# Side-chain recognition between a minibinder and a FeoA-like domain

The target is a bacterial ferrous iron transporter FeoA-like domain-containing protein.

Target sequence: MSNKVLSSLNVGQLAVISQINASNQKKIKLLGLGINTGASISILRNRSGDMVIAMGNARISLGKTLATLIEVKEL

Starting minibinder: SLGKSEAELRRLSEAMARSFFDDMGVVPYESRSHMRRILRRYSRRWARREGLSLSRAVRDAIVEFFLEDFVPPEDDD

Modelled complex:
Amino acid sequence: MSNKVLSSLNVGQLAVISQINASNQKKIKLLGLGINTGASISILRNRSGDMVIAMGNARISLGKTLATLIEVKEL
Amino acid sequence: SLGKSEAELRRLSEAMARSFFDDMGVVPYESRSHMRRILRRYSRRWARREGLSLSRAVRDAIVEFFLEDFVPPEDDD
Repeated sequence: MSNKVLSSLNVGQLAVISQINASNQKKIKLLGLGINTGASISILRNRSGDMVIAMGNARISLGKTLATLIEVKEL
Repeated sequence: SLGKSEAELRRLSEAMARSFFDDMGVVPYESRSHMRRILRRYSRRWARREGLSLSRAVRDAIVEFFLEDFVPPEDDD
């Protein structure tokens, strides 16, 4: 199974983060929110790559610039 | 009236949304009301930075279009 870009996933899909191709500063910010390799997420909204994802009870608004830099494995 | 058509307000909302996502990148939020408060504050700064003379009513309308487009309904299953 090839990795997919997070921004390509549809509402309702489940995925696990496999790689984050962002700068270290952005990786640290994402890590502080629990967004790291191995984290399970679901897609609540995707409008042209700008997204809302769920991680457990948390909701996170995520711009397409970052969403295109995150690789996931679709479940 | 707000002095702007719905199409103009939606265009402004899309421009603000692009700017918001570029500036903020990743934003956790707890509720639709929480995101509305974040966006109302951001809309003032954005309008100032862009040199736009937008009334509070126009900025509030722009925020509501953003919420419609990007924030899931709280009662979604």

Every structure and binding outcome described here is predicted by computation, and none has been measured.

## 1. Arginine 18 to aspartate

Swapping arginine 18 to aspartate, in the binder's first helix, leaves predicted affinity about level. Arg18 forms a salt bridge with target Asp50 but also lies against the like-charged Lys64. Aspartate gives up both contacts and sits near Asp50 itself. Losing an attraction may be partly offset by escaping the lysine. The starting design remains the template, the best design so far and the basis of the next variant.

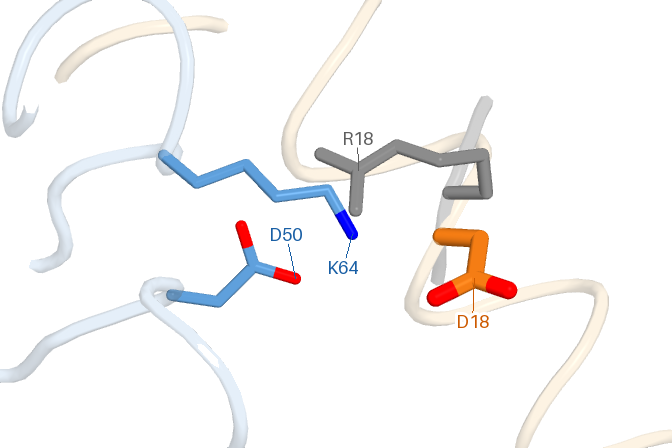
Arginine 18 to aspartate, with the old side chain in gray, the new one in orange, and target Asp50 and Lys64 in blue. Dashes in these pictures mark polar contacts in a single prediction; the text goes by what most predictions agree on, which may be fewer bonds.

## 2. Valine 26 to glutamate

Changing valine 26 to glutamate makes predicted binding far weaker. From a binder loop, Val26 nestles against target Lys29, Leu30, Leu33, Leu62 and Leu66. The variant has no reliable bound structure, plausibly because a leucine-lined patch cannot repay the cost of stripping water from a carboxylate.

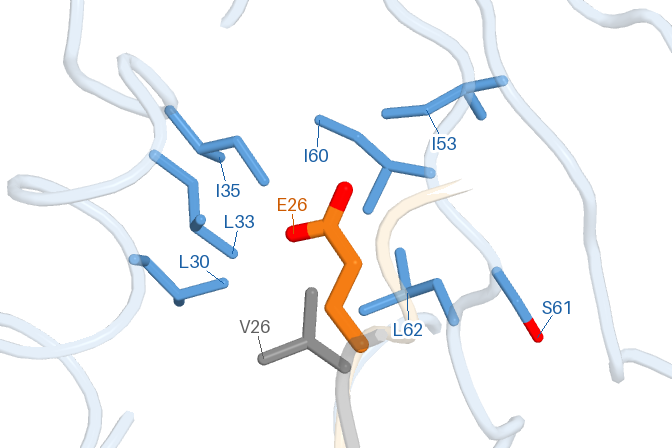
Valine 26 to glutamate, laid onto the template's pose, with target residues including Leu30, Leu33, Ile60 and Leu62.

## 3. Tyrosine 29 to histidine

The swap of tyrosine 29 to histidine is predicted to impair binding. Tyr29, on the binder's strand, shares a backbone hydrogen bond with target Arg59 and rests on Val52, Arg59 and Ser61. The histidine variant cannot be placed with confidence. Its smaller, more polar ring may cover this surface less well.

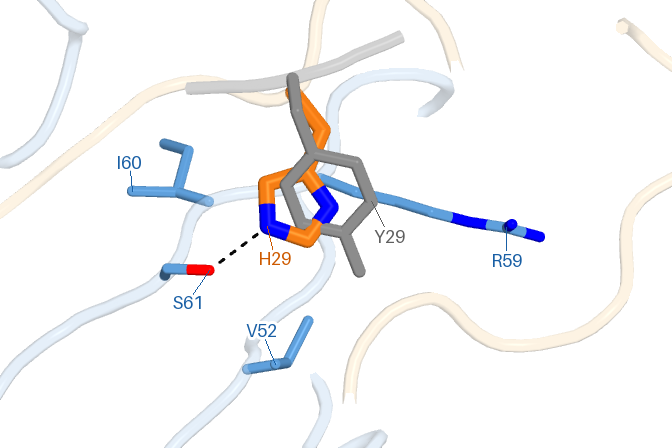
Tyrosine 29 to histidine, beside target Val52, Arg59, Ile60 and Ser61.

## 4. Arginine 18 to tryptophan

Predicted affinity falls sharply on changing arginine 18 to tryptophan. The arginine's contacts with target Asp50 and Lys64 give way to an uncertain binding mode. Since aspartate is tolerated here, the lost salt bridge is an unlikely explanation, and the bulk of the indole ring is the better suspect.

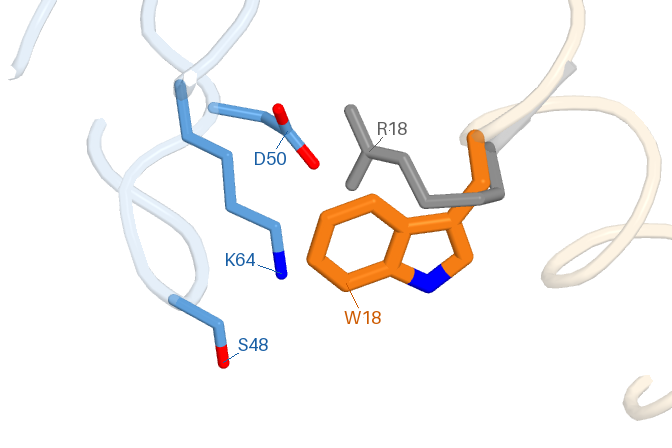
Arginine 18 to tryptophan, overlaid on the template's pose near target Ser48, Asp50 and Lys64.

## 5. Valine 26 to alanine

With valine 26 changed to alanine, predicted binding is stronger. Alanine only grazes the five target residues that valine presses against, along with Ile60 and Ser61, and binder Pro72 loses its contact with target Val52. Lighter contact does not by itself explain a gain, though valine may be a little large for the site. This variant becomes the template.

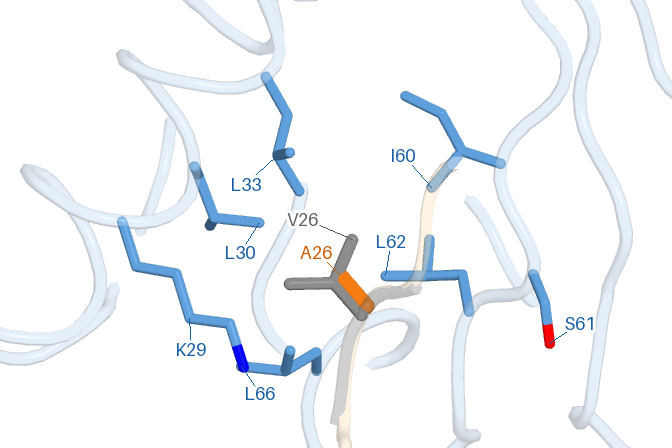
Valine 26 to alanine, among target Lys29, Leu30, Leu33, Ile60, Ser61, Leu62 and Leu66.

## 6. Tyrosine 29 to arginine

Swapping tyrosine 29 to arginine is predicted to impair binding severely. In the template, Tyr29 lies on target Val52 and Arg59, whereas the variant yields no dependable pose. Arginine removes the aromatic ring and would bring a positive charge alongside Arg59, and either could be costly.

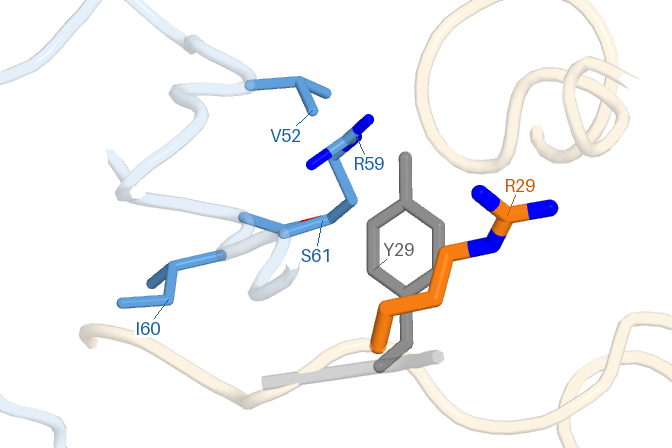
Tyrosine 29 to arginine, with target Val52, Arg59, Ile60 and Ser61.

## 7. Phenylalanine 21 to tyrosine

On changing phenylalanine 21 to tyrosine, predicted affinity rises. Phe21, in the binder's first helix, rests on target Asp50, Leu62 and Gly63. Tyrosine keeps these contacts and adds both packing and a hydrogen bond with Ser61, so its hydroxyl probably accounts for the gain. Elsewhere, binder Tyr29 regains target Ser61, and binder Pro72 shifts from target Arg45 to Val52. Tyr21 joins Ala26 in the template.

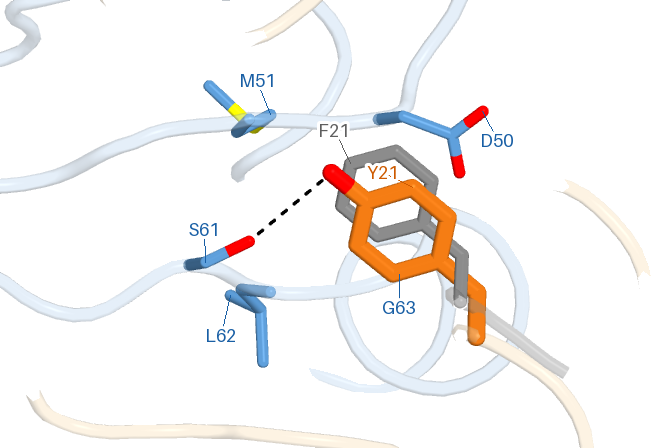
Phenylalanine 21 to tyrosine, beside target Asp50, Met51, Ser61, Leu62 and Gly63.

## 8. Valine 71 to glycine

Predicted binding is much weaker after the swap of valine 71 to glycine. Val71, in the binder's tail loop, only brushes target Arg45 and Val52. Glycine makes a backbone hydrogen bond to Arg45, but binder Pro72 comes away from target Leu44 and Val52, with Pro73 taking over at Leu44. Glycine's flexibility may unsettle a loop that valine holds in position.

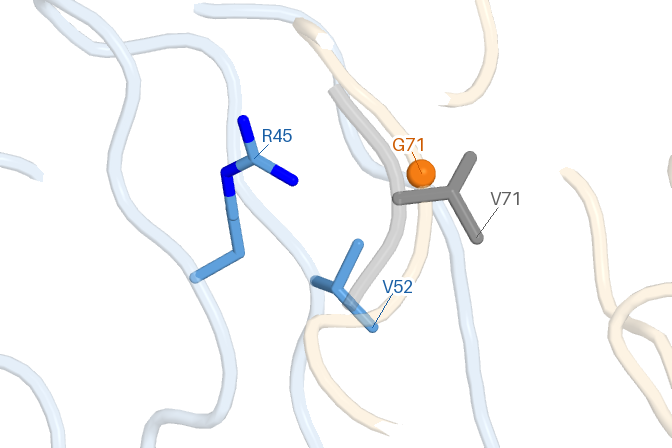
Valine 71 to glycine, near target Arg45 and Val52.

## 9. Alanine 26 to asparagine

The change of alanine 26 to asparagine brings a large fall in predicted affinity. Alanine's light touch on the target's leucines is replaced by no well-defined complex. An amide needs hydrogen-bond partners that leucine side chains cannot supply, which suggests that even uncharged polar groups suit this site poorly.

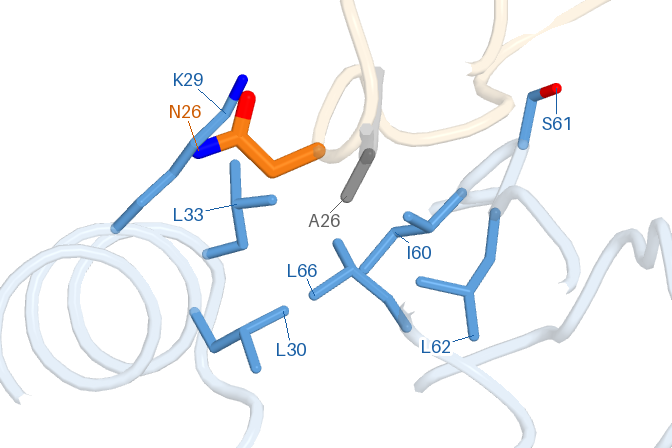
Alanine 26 to asparagine, laid onto the template's pose, with target residues including Lys29, Leu30, Leu33 and Leu62.

## 10. Alanine 26 to aspartate

Changing alanine 26 to aspartate is predicted to impair binding greatly. Where alanine offers a methyl group to target Leu30, Leu33 and Leu62, aspartate would offer a charge, and the binder's placement becomes unreliable. As with glutamate, the cost of burying a carboxylate is the likely cause.

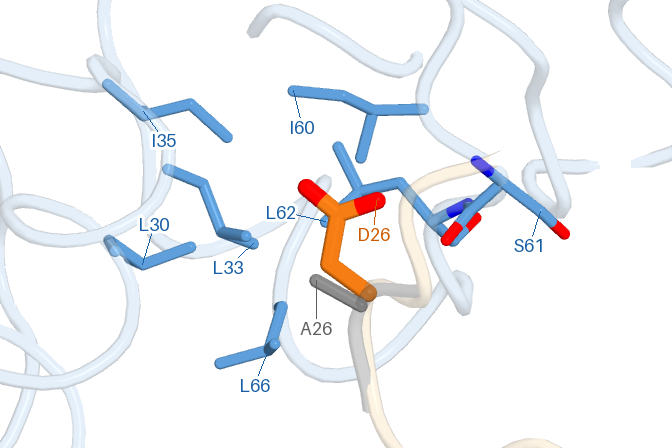
Alanine 26 to aspartate, overlaid on the template's pose, with target residues including Leu30, Leu33, Ile35 and Leu62.

## 11. Glutamate 74 to aspartate

The swap of glutamate 74 to aspartate leaves predicted binding essentially unchanged. Glu74, in the binder's tail, has only marginal contact with target Arg59, while aspartate forms a salt bridge with it. Ion pairs on mobile loops compete with water and often add little, as may be the case here. The template keeps Glu74.

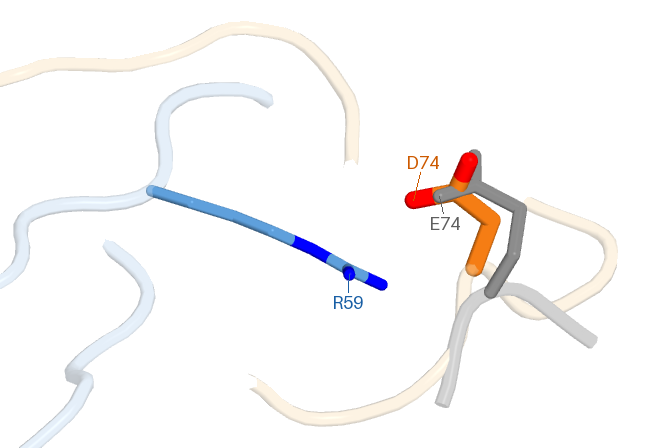
Glutamate 74 to aspartate, next to target Arg59.

## 12. Tyrosine 21 to asparagine

Predicted affinity falls when tyrosine 21 is swapped to asparagine. The new side chain hydrogen-bonds to target Asp50 and still touches Gly63, but it loses Leu62 and both interactions with Ser61. Binder Tyr29 also slips off Ser61. A different hydrogen bond apparently cannot replace the reach and surface of the ring.

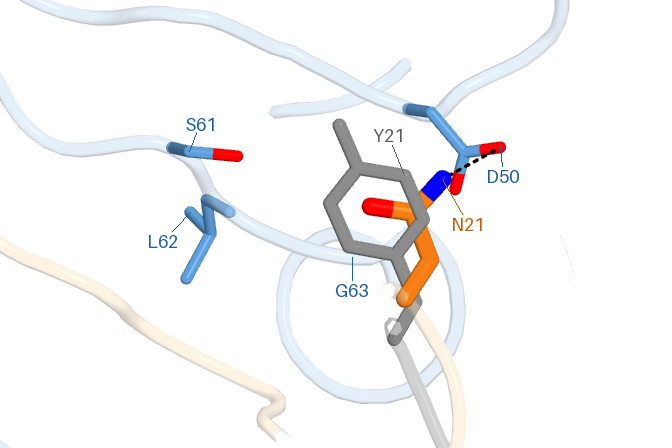
Tyrosine 21 to asparagine, with target Asp50, Ser61, Leu62 and Gly63.

## 13. Proline 28 to tyrosine

With proline 28 changed to tyrosine, predicted affinity holds steady. Pro28, on the binder's strand, leans on target Leu33, whereas tyrosine lies against Ala58 and Ile60. One nonpolar contact seems to be traded for another of similar worth, and the template retains proline.

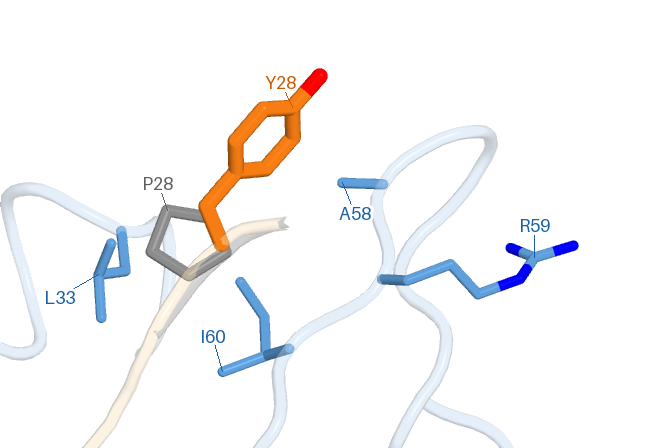
Proline 28 to tyrosine, near target Leu33, Ala58, Arg59 and Ile60.

## 14. Glutamate 64 to arginine

Swapping glutamate 64 to arginine makes little difference to predicted binding. This position in the binder's third helix has no lasting contact with the target in either form, which probably explains why a charge reversal is tolerated. The swap is not carried forward.

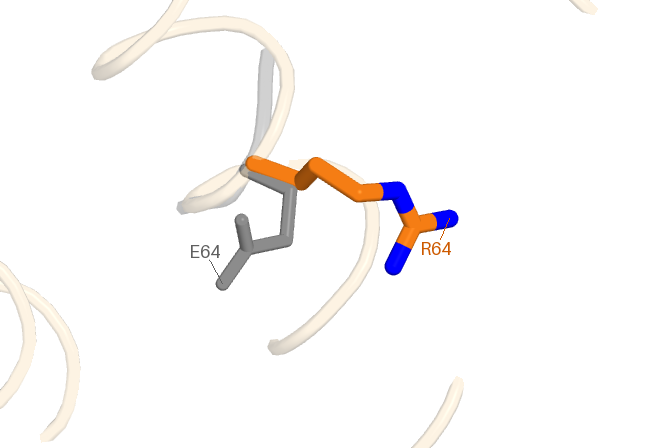
Glutamate 64 to arginine, with no target residue close enough to be drawn.

## 15. Alanine 26 to histidine

When alanine 26 is changed to histidine, predicted binding is far weaker. Alanine sits lightly among the target's leucines, but the histidine variant finds no convincing bound position. Imidazole is both bulky and polar, so crowding and lost hydration could each contribute.

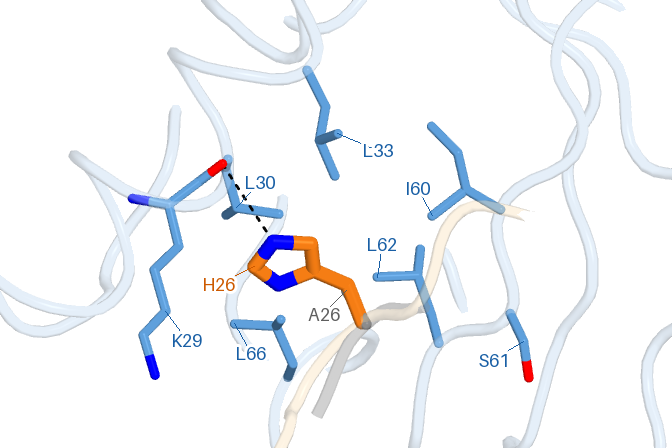
Alanine 26 to histidine, among target residues including Lys29, Leu30, Leu33, Leu62 and Leu66.

## 16. Glycine 25 to methionine

Predicted affinity scarcely moves on swapping glycine 25 to methionine. This binder loop position keeps its backbone hydrogen bond with target Gly63, and the new side chain reaches target Lys26. There appears to be room for a side chain but little reward for one. Gly25 stays in the template.

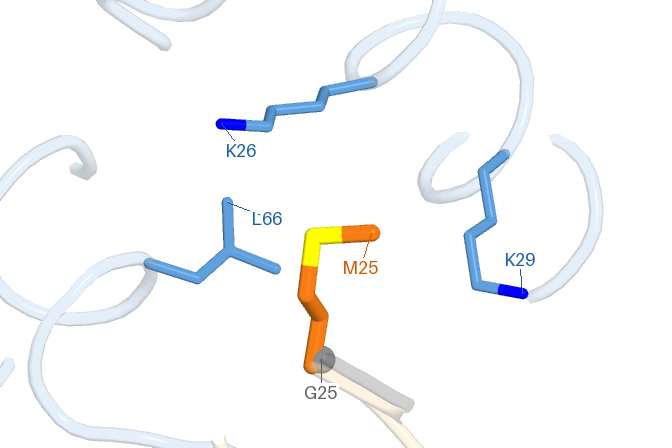
Glycine 25 to methionine, beside target Lys26, Lys29 and Leu66.

## 17. Aspartate 69 to valine

Changing aspartate 69 to valine, in the binder's third helix, is predicted to impair binding. Valine preserves the backbone hydrogen bond to target Arg45 and the packing against Arg47, but not the salt bridge with Arg47. Binder Tyr21 and Tyr29 also lose packing on target Ser61. New contacts, such as binder Ala26 with target Leu62, seem insufficient to make up for these losses.

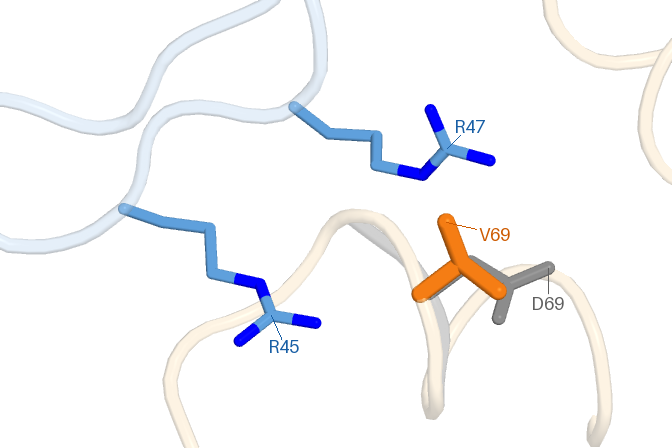
Aspartate 69 to valine, with target Arg45 and Arg47.

## 18. Tyrosine 29 to glutamate

After the swap of tyrosine 29 to glutamate, predicted affinity falls steeply. Tyrosine covers target Val52, Arg59 and Ser61, and the variant has no trustworthy pose despite a charge complementary to Arg59. Both charged replacements cost more than histidine does, suggesting that the site favors a broad aromatic face.

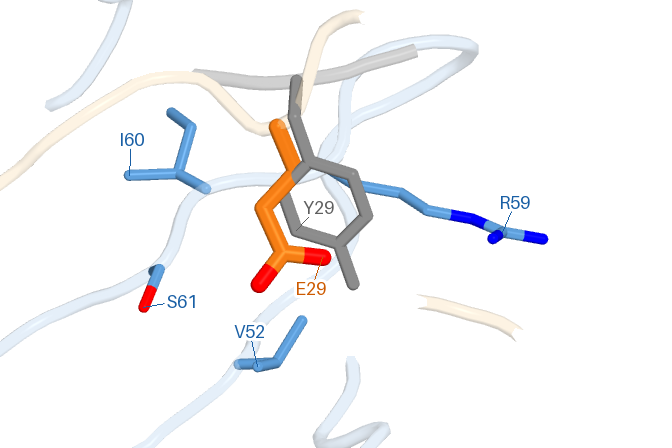
Tyrosine 29 to glutamate, near target Val52, Arg59, Ile60 and Ser61.

## 19. Phenylalanine 70 to lysine

Swapping phenylalanine 70 to lysine is predicted to improve binding. Phe70, in the binder's third helix, lies against target Arg47 and Asp50. Lysine leaves Arg47, stays against Asp50 and forms a salt bridge with it. That pairing appears to outweigh losses elsewhere: binder Glu14 gives up a salt bridge with Arg47 and ends up near Asp50, and binder Gly25 loses its hydrogen bond to target Gly63. Lys70 is carried forward.

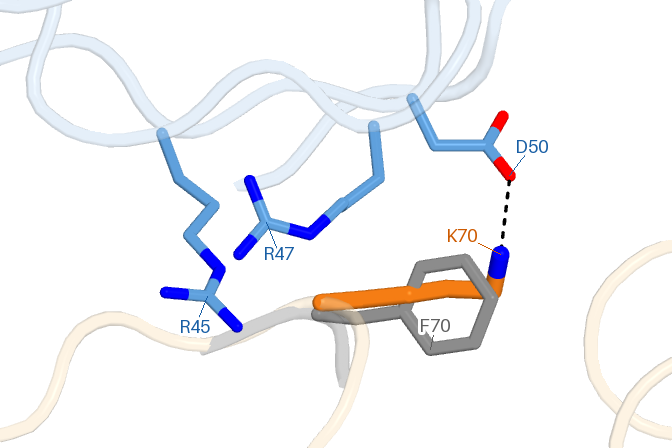
Phenylalanine 70 to lysine, beside target Arg45, Arg47 and Asp50.

## What the target asks of a binder

The best design overall combines Tyr21, Ala26 and Lys70. Its interface is modelled with confidence, and its predicted binding is far stronger than that of the starting design.

Final sequence: SLGKSEAELRRLSEAMARSFYDDMGAVPYESRSHMRRILRRYSRRWARREGLSLSRAVRDAIVEFFLEDKVPPEDDD

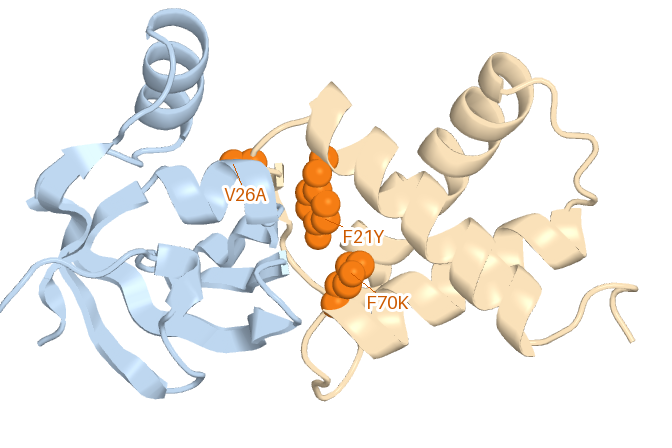
The whole final complex, with the target in pale blue, the binder in pale orange, and side chains that differ from the start as orange spheres.

The predictions favor a binder strand whose Val27 and Tyr29 pair, backbone to backbone, with target Ser61 and Arg59. Two binder tyrosines support this pairing: Tyr29 covers target Val52 and Arg59, while Tyr21 rests on target Leu62 and Gly63 and hydrogen-bonds to Ser61. Binder position 26, facing the target's leucines, does best with a small nonpolar side chain. Near target Arg47 and Asp50, the predictions prefer aspartate at binder position 69 and lysine at 70, although of these two only the lysine has a salt bridge in the final model.

They disfavor polar or charged residues at binder position 26, loss of either tyrosine, tryptophan at 18 and glycine at 71. Binder positions 25, 28, 64 and 74 each tolerate the one swap tried, and the new contacts seen at 25, 28 and 74 bring no clear rise in predicted affinity.